# Shaping an antibody against a ubiquitin Mut7-C domain-containing protein

Our target is a ubiquitin Mut7-C domain-containing protein from Geobacteraceae. The site we're looking at spans several strands, neighboring helices and loops, and the C-terminal tail of the sequence shown.

Here is the target: MIEVTVNLLATFRTDRFKEEQQHVPEGTTVGSMVSAFGICEKEVGMALVNGRHAPMAHPLSHGDVLHLAPWIAGG

And here is our starting antibody Fv: VH: EVQLVESGGGLVQPGGSLRLSCAASGFTSSDSYMHWVRQAPGKGLEWVASINTNNGGTSYADSVKGRFTISADTSKNTAYLQMNSLRAEDTAVYYCARQEFGGEFYWGQGTLVTVSS VL: DIQMTQSPSSLSASVGDRVTITCRASQSIDFFFAWYQQKPGKAPKLLIYSATSLQSGVPSRFSGSRSGTDFTLTISSLQPEDFATYYCQQYYTLPLTFGQGTKVEIK

The predicted pose of the binder on its target:
Amino acid sequence: MIEVTVNLLATFRTDRFKEEQQHVPEGTTVGSMVSAFGICEKEVGMALVNGRHAPMAHPLSHGDVLHLAPWIAGG
Amino acid sequence: EVQLVESGGGLVQPGGSLRLSCAASGFTSSDSYMHWVRQAPGKGLEWVASINTNNGGTSYADSVKGRFTISADTSKNTAYLQMNSLRAEDTAVYYCARQEFGGEFYWGQGTLVTVSS
Amino acid sequence: DIQMTQSPSSLSASVGDRVTITCRASQSIDFFFAWYQQKPGKAPKLLIYSATSLQSGVPSRFSGSRSGTDFTLTISSLQPEDFATYYCQQYYTLPLTFGQGTKVEIK
Repeated sequence: MIEVTVNLLATFRTDRFKEEQQHVPEGTTVGSMVSAFGICEKEVGMALVNGRHAPMAHPLSHGDVLHLAPWIAGG
Repeated sequence: EVQLVESGGGLVQPGGSLRLSCAASGFTSSDSYMHWVRQAPGKGLEWVASINTNNGGTSYADSVKGRFTISADTSKNTAYLQMNSLRAEDTAVYYCARQEFGGEFYWGQGTLVTVSS
Repeated sequence: DIQMTQSPSSLSASVGDRVTITCRASQSIDFFFAWYQQKPGKAPKLLIYSATSLQSGVPSRFSGSRSGTDFTLTISSLQPEDFATYYCQQYYTLPLTFGQGTKVEIK
């Protein structure tokens, strides 16, 4: 198991959380985290792992900080 | 090499119409958010309209609602701005801007629209 | 609408100077923020996206930082080709809004 800190922005927070630590299996990707939160991948406009842009297939490591944001947060 | 090319600008009388095109090339994903942003001579940047190419959702600045229509043809990687009932205050260079996954914005060279009698 | 207040409106600096331009958002916009450079007769060129990420092909003398709703563009050593107008932009919500610009002139 690895520990990842997840920050959700804007409408992704609705009925979820702003910031949480997640304990997930080794080999978990950005895309699998998105899916686990019930977020459609096409609605994700930005994903940052430790402050750097990452694709959906990017594997996560223990201690990573993931930010997920829609294309446009409001509106 | 990614590229956006606007076309369709020109001189038109008040009340007239123009259709702008924004042709995209070199992008590896069809997923995008397309924006039209204009700049009046000697002025700053003003957002005009946007389209989410994934779901077709559109939004317009209050100053152009009911007069302008943004659309996209994803098979041609092209966005359009249909401008009707043009006014002198619509005179500007019109840029298309493509927002990519990750928050990068790419801009075309702009096309000049002049509305004058 | 989110107002982007940019300062200064203009500045004069010498080649080699460190230049700092600031932009304040009227509300929280997280990292939905960009810096652009625009030269006369040209389209805006993206320098910084996501508040701190350097666009590919942009010289490393450019950097962006964020503190709350305050955003800063820094040019560590001004070059002759950096003579331009700089704009900030938020893309947190529509309408997209831009700062009024900062004109950088070389002494």

Every structure and outcome I describe is a computed prediction, with nothing measured at the bench. Numbering runs sequentially along each chain. I call antibody residues heavy or light, and the rest are the target's.

At the outset, heavy CDR3 meets the strand around G45 and reaches W71, light CDR1 covers L9 and M46, and light CDR3 follows the tail. Each design is compared with the best so far, which I call the incumbent.

## Light L94R

If we test light L94R, the prediction is that it comes out behind the incumbent. The leucine, in light CDR3, rests against I72. With arginine, the complex has no reliable arrangement, so I can only infer that a charge suits this greasy neighbor poorly. We keep leucine.

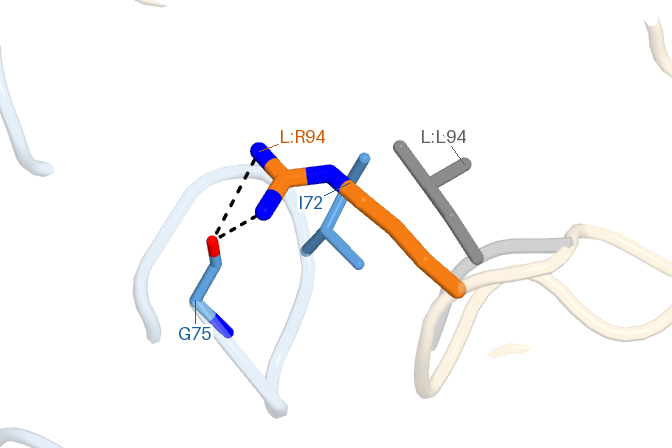
Light L94R is shown near target I72 and G75, with the old side chain gray, the new one orange and the target's residues blue. These views use one predicted model apiece and draw its polar contacts as dashes; a bond that most other predictions lack is treated as absent in the text.

## Heavy G102D

If I have to sum up the prediction for heavy G102D in a word, it's worse. This CDR3 glycine makes a backbone hydrogen bond with G45, and with aspartate the antibody's placement becomes uncertain. Such a close approach may leave little room for a charged side chain. Glycine stays.

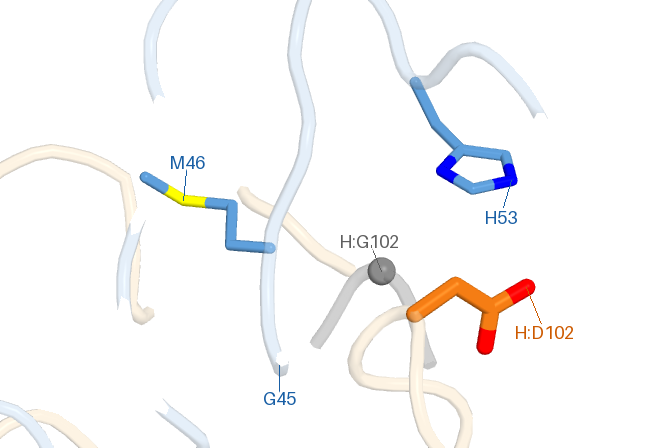
Heavy G102D appears with target G45, M46 and H53.

## Heavy N54Y

Taken on its own, heavy N54Y appears neutral for predicted binding. The asparagine in heavy CDR2 only grazes K42 and W71, whereas tyrosine lies against K42. A ring can rest along a lysine's hydrocarbon stem, but here that brings no clear benefit, and the incumbent stands.

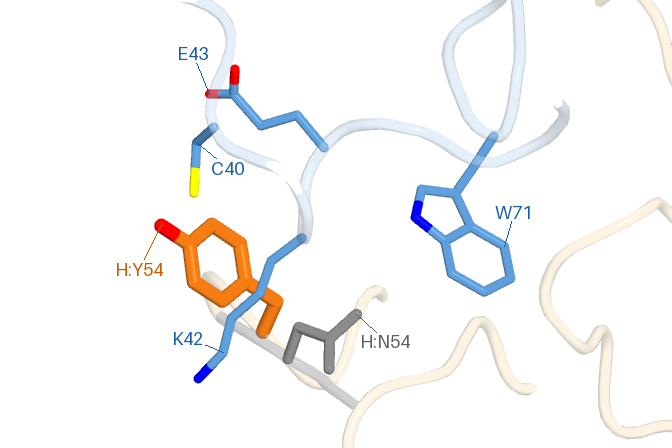
Heavy N54Y is drawn with target C40, K42, E43 and W71.

## Light F31Y

With light F31Y, predicted target engagement is comparable to the incumbent's. The CDR1 phenylalanine touches M46, L48 and H67; tyrosine keeps M46 and L48. Elsewhere, heavy F101 gains A47 and light F32 loses L9. The added hydroxyl seems merely to reshuffle contacts, so we leave it out.

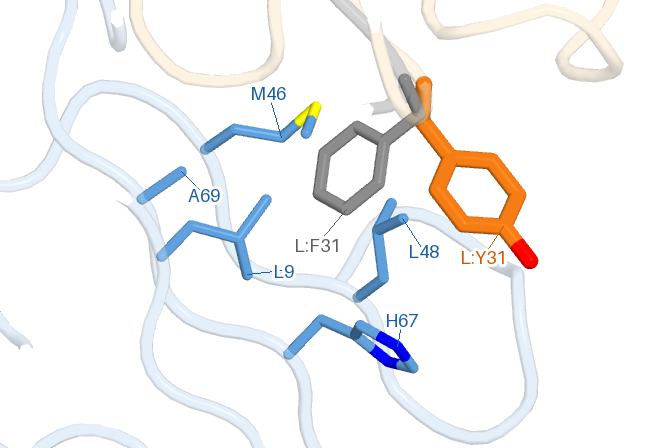
Light F31Y sits among target L9, M46, L48, H67 and A69.

## Heavy G103L

The heavy G103L variant's engagement with the target is predicted to fade. This CDR3 glycine just brushes G45, and leucine leaves us without a dependable structure. Perhaps the loop needs glycine's small size or backbone freedom, even where it hardly touches anything. We retain glycine.

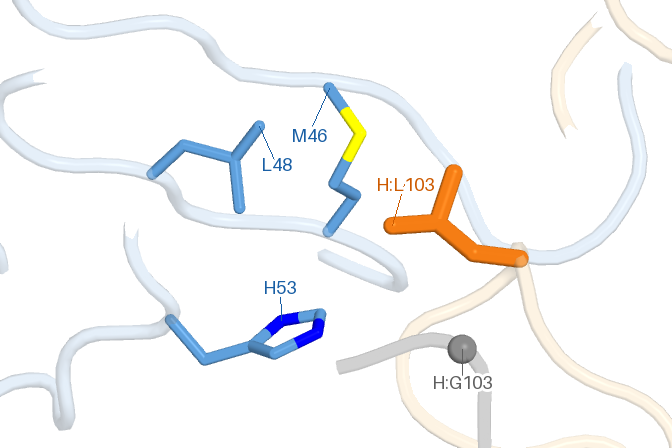
Heavy G103L is shown with target M46, L48 and H53.

## Light L94F

Grafting light L94F onto the incumbent improves its predicted grip. Like leucine, phenylalanine leans on I72. Meanwhile, light F32 trades L9 for I72, and heavy F101 picks up A47. Remembering arginine at this position, I infer that I72 favors a generous nonpolar partner. This design becomes the incumbent.

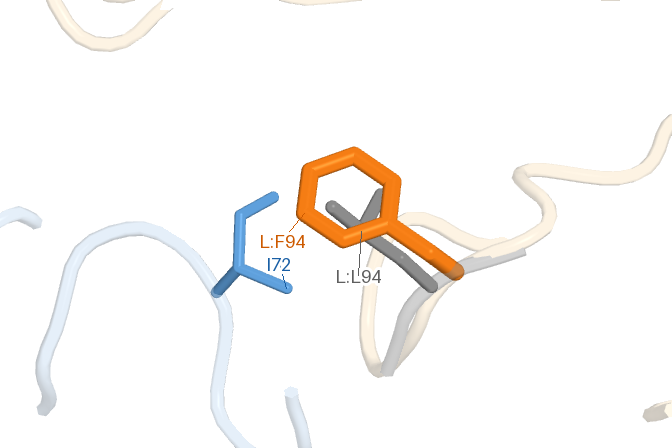
Light L94F appears beside target I72.

## Light S53K

Put light S53K to the test, and it's expected to trail the incumbent. The CDR2 serine lightly touches G51 and H53, while lysine skims L48 and G51. We add length and charge without gaining a firm partner, though these faint contacts don't explain the loss. Serine stays.

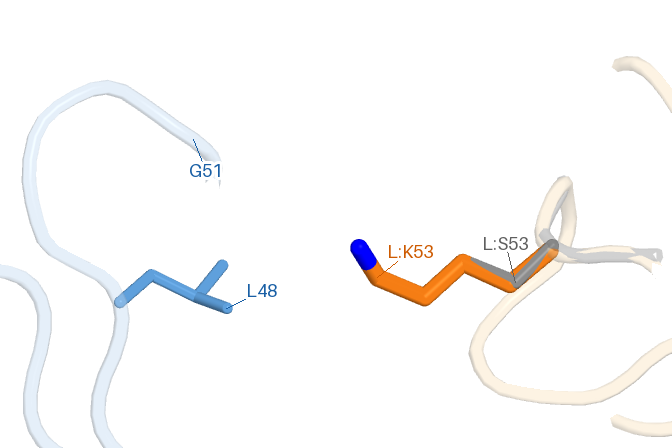
Light S53K is shown near target L48 and G51, with the old binder laid onto the new pose.

## Heavy S32D

In a word, the forecast for heavy S32D is worse. Serine and aspartate both make only glancing contact with W71 from heavy CDR1, so the contacts offer no explanation. An unpaired charge near the interface might be costly. We keep serine.

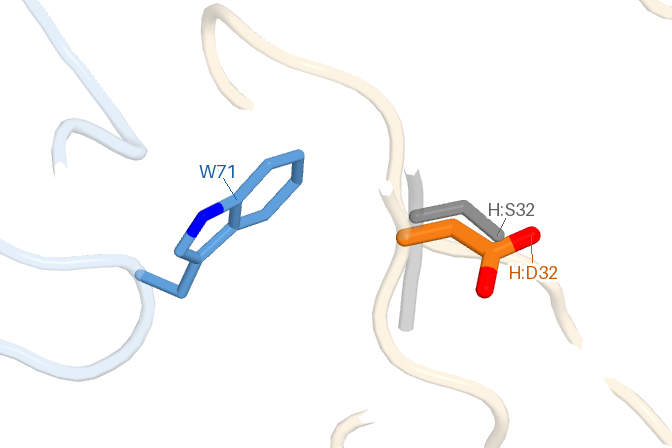
Heavy S32D is drawn beside target W71.

## Light Y92M

By itself, light Y92M appears to disfavor modelled binding. Methionine preserves this CDR3 position's backbone hydrogen bonds with A73 and G74, and its packing against A73. However, light F32 loses I72 while light F94 gains G75. The tyrosine ring may help organize its neighbors, and we retain it.

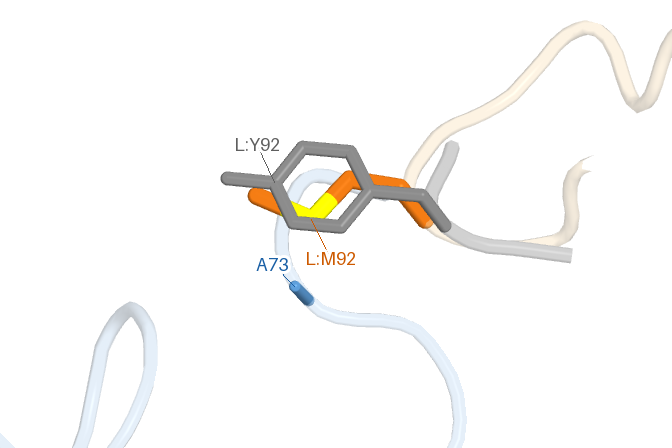
Light Y92M appears with target A73.

## Light F32L

The computed effect of light F32L is reduced engagement. In CDR1, phenylalanine spans A69, P70, I72 and A73, whereas leucine meets M46 and A69. Light D30 gains a salt bridge to R13 and light Y92 reaches A10, but these apparently can't make up for a broad ring against the tail. The incumbent holds.

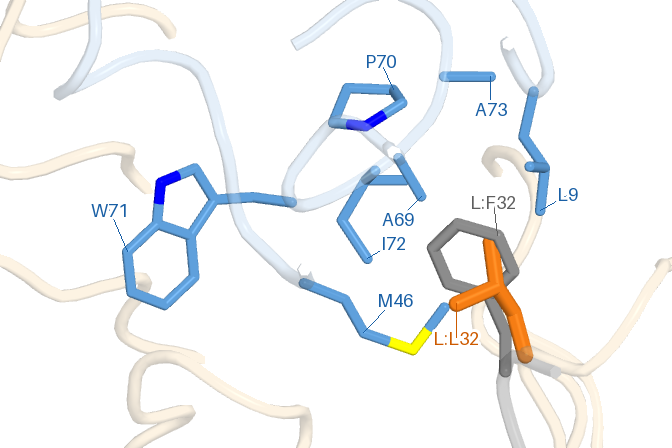
Light F32L is shown with target residues including M46, A69, P70, I72 and A73.

## Heavy F101S

With heavy F101S, we expect engagement to weaken. This CDR3 phenylalanine reaches across V44, G45, M46, A47, H53, M56 and W71. Serine hydrogen-bonds to the V44 backbone but packs only against W71. That polar bond seems a poor exchange for nonpolar cover, so we pass on it.

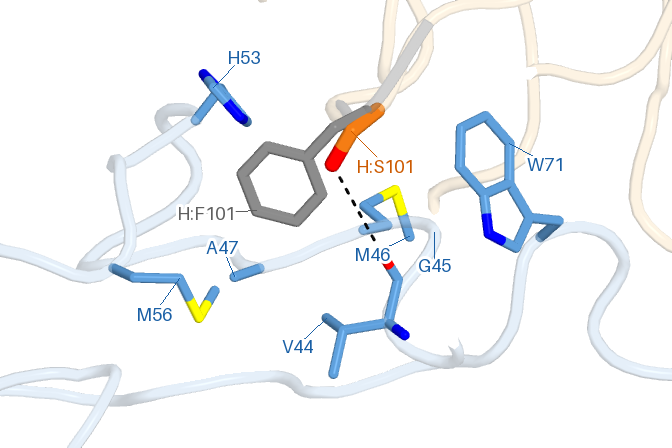
Heavy F101S is drawn with target V44 through A47, H53, M56 and W71.

## Light F31L

Bringing light F31L into the incumbent tightens its modelled hold. At this stage phenylalanine touches M46 and L48; leucine meets L9, M46 and H67. Heavy G103 gains a backbone hydrogen bond with G45, light D30 a salt bridge with R13, and light Y49 a hydrogen bond to the H53 backbone, although heavy F101 loses M46.

Since tyrosine makes little difference here, I suspect the smaller, branched side chain lets the surfaces settle together. We carry it forward alongside light L94F.

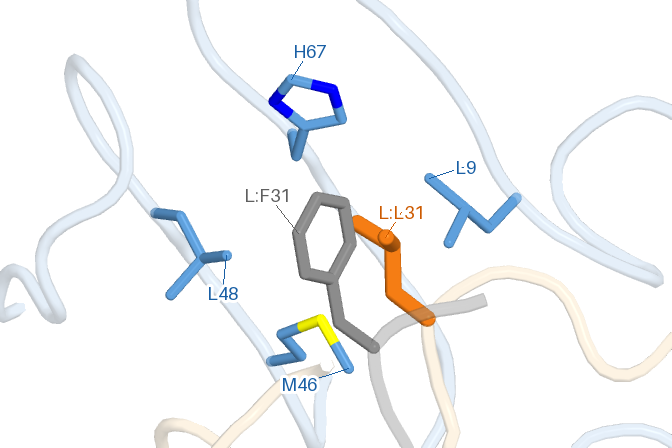
Light F31L sits among target L9, M46, L48 and H67.

## Heavy N54F

Tested against the incumbent, heavy N54F is predicted to fall behind. By now the asparagine already rests on K42, and phenylalanine does the same. Across the interface, light L54 loses its backbone hydrogen bond to R52, for no obvious local reason. Neither ring helps at this position, and asparagine stays.

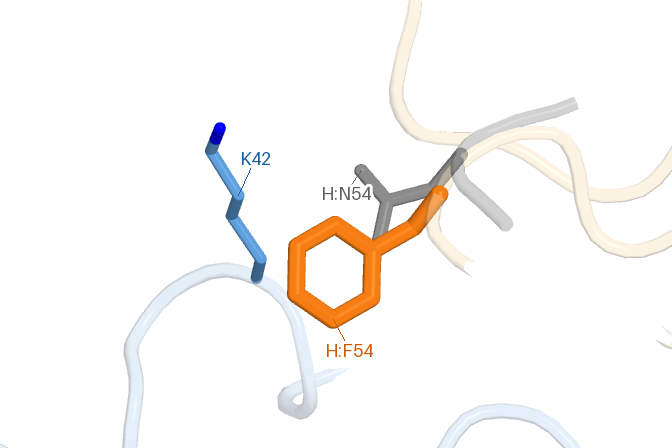
Heavy N54F appears beside target K42.

## Heavy Q99A

My short verdict on the prediction for heavy Q99A is far worse. The CDR3 glutamine both lies against W71 and hydrogen-bonds to its backbone. Alanine is short and has no side-chain donor, and no trustworthy complex emerges. I read glutamine as an anchor, and we keep it.

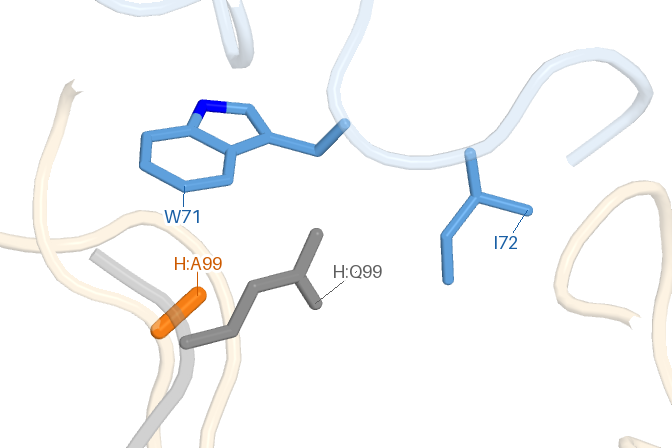
Heavy Q99A is shown with target W71 and I72.

## Light L96R

Taken alone, light L96R appears to disfavor predicted binding strongly. Both residues scarcely reach I72 from light CDR3. Yet with arginine, heavy Q99 loses its hydrogen bond to W71, heavy F101 its contact with G45, and light L54 its bond to R52. The long, charged side chain may disturb the support beneath the loops. Leucine stays.

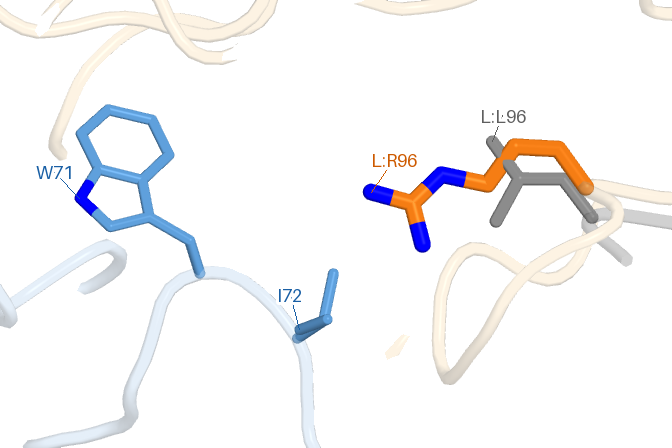
Light L96R is drawn near target W71 and I72.

## Heavy F101L

For heavy F101L, computed engagement is about the same as the incumbent's. Leucine keeps G45, H53 and W71, giving up V44, A47, M56 and a backbone hydrogen bond to H53. Set beside serine, this suggests that nonpolar character matters more than the ring's full reach. The incumbent is unchanged.

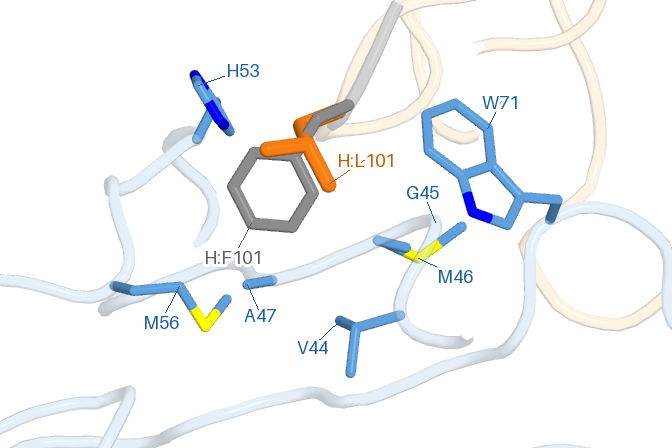
Heavy F101L appears with target V44 through A47, H53, M56 and W71.

## Heavy F101P

The heavy F101P variant's engagement is predicted to intensify greatly. Of phenylalanine's broad contacts, proline keeps only the packing against H53 and W71, and its backbone now bonds with that of A47 in place of the bond to H53. Heavy E104 gains both packing and a hydrogen bond with H53, while heavy G102 loses its bond to G45 and light F94 loses G75.

Proline is nonpolar like leucine, but it also restricts the backbone, which may hold CDR3 in a shape that fits the target's strand. This is our new incumbent.

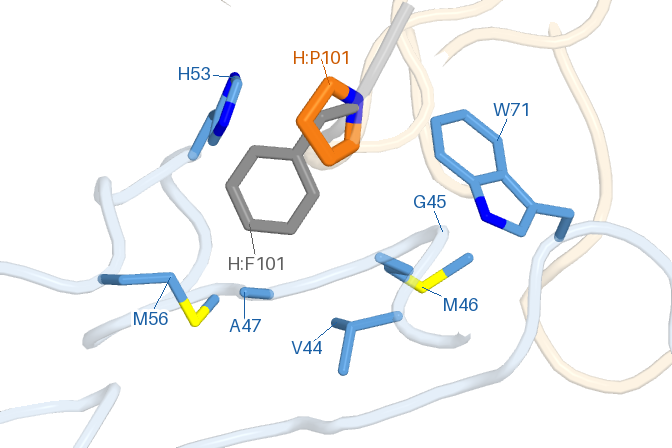
Heavy F101P is shown with target V44 through A47, H53, M56 and W71.

## Light L96N

Grafting light L96N onto the incumbent sharply loosens its predicted grip. Leucine's faint touch on I72 gives way to no consistent contact. Heavy P101 loses its A47 bond and H53 packing, and light Y91 leaves I72. The earlier backbone bonds return, from heavy position 101 to H53 and heavy G102 to G45. As with arginine, the changes spread, suggesting that leucine supports the surrounding loops. We keep it.

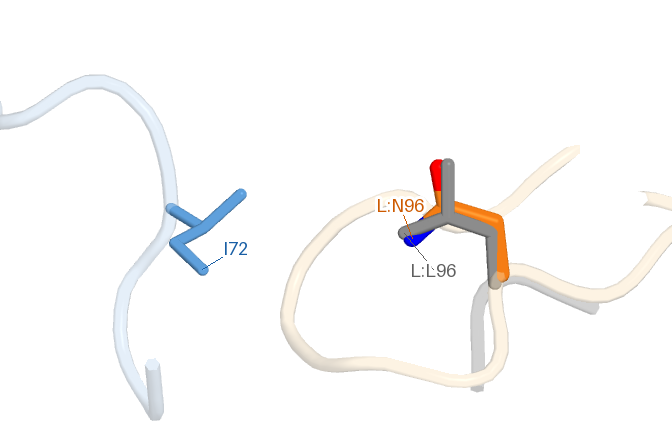
Light L96N is drawn near target I72.

## Light L94F + light F31L + heavy F101P

Our best design overall combines these three replacements. It is predicted to bind far better than the start, with a confidently modelled interface.

Here is its sequence: VH: EVQLVESGGGLVQPGGSLRLSCAASGFTSSDSYMHWVRQAPGKGLEWVASINTNNGGTSYADSVKGRFTISADTSKNTAYLQMNSLRAEDTAVYYCARQEPGGEFYWGQGTLVTVSS VL: DIQMTQSPSSLSASVGDRVTITCRASQSIDLFFAWYQQKPGKAPKLLIYSATSLQSGVPSRFSGSRSGTDFTLTISSLQPEDFATYYCQQYYTFPLTFGQGTKVEIK

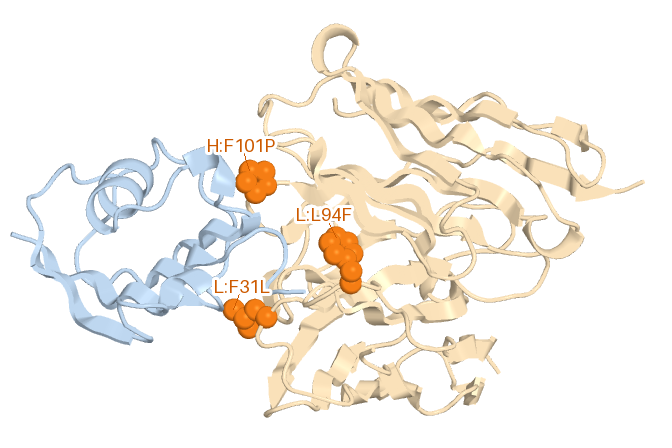
The whole final complex shows the target in pale blue, the binder in pale orange and the side chains that differ from the start as orange spheres.

## What this target wants from a binder

Along the target's tail, the predictions favor aromatic cover: light F32 across A69, P70, I72 and A73, light F94 on I72, and light Y92 bonding through its backbone to A73 and G74. They also favor heavy Q99 as a hydrogen-bonding partner for W71, which heavy Y33 contacts too.

Along the strands, they favor fit over bulk. That means leucine at light 31, proline at heavy 101, and glycines at heavy 102 and 103, with backbone bonds reaching A47 and G45. Salt bridges from heavy D31 to K42 and light D30 to R13 accompany this arrangement, though no replacement tests them directly.

The predictions argue against adding charge at heavy 32 or 102, or at light 53, 94 or 96. They discourage serine at heavy 101 and offer no reward for rings at heavy 54. And they favor keeping light 96 a nonpolar leucine, however little of the target it touches.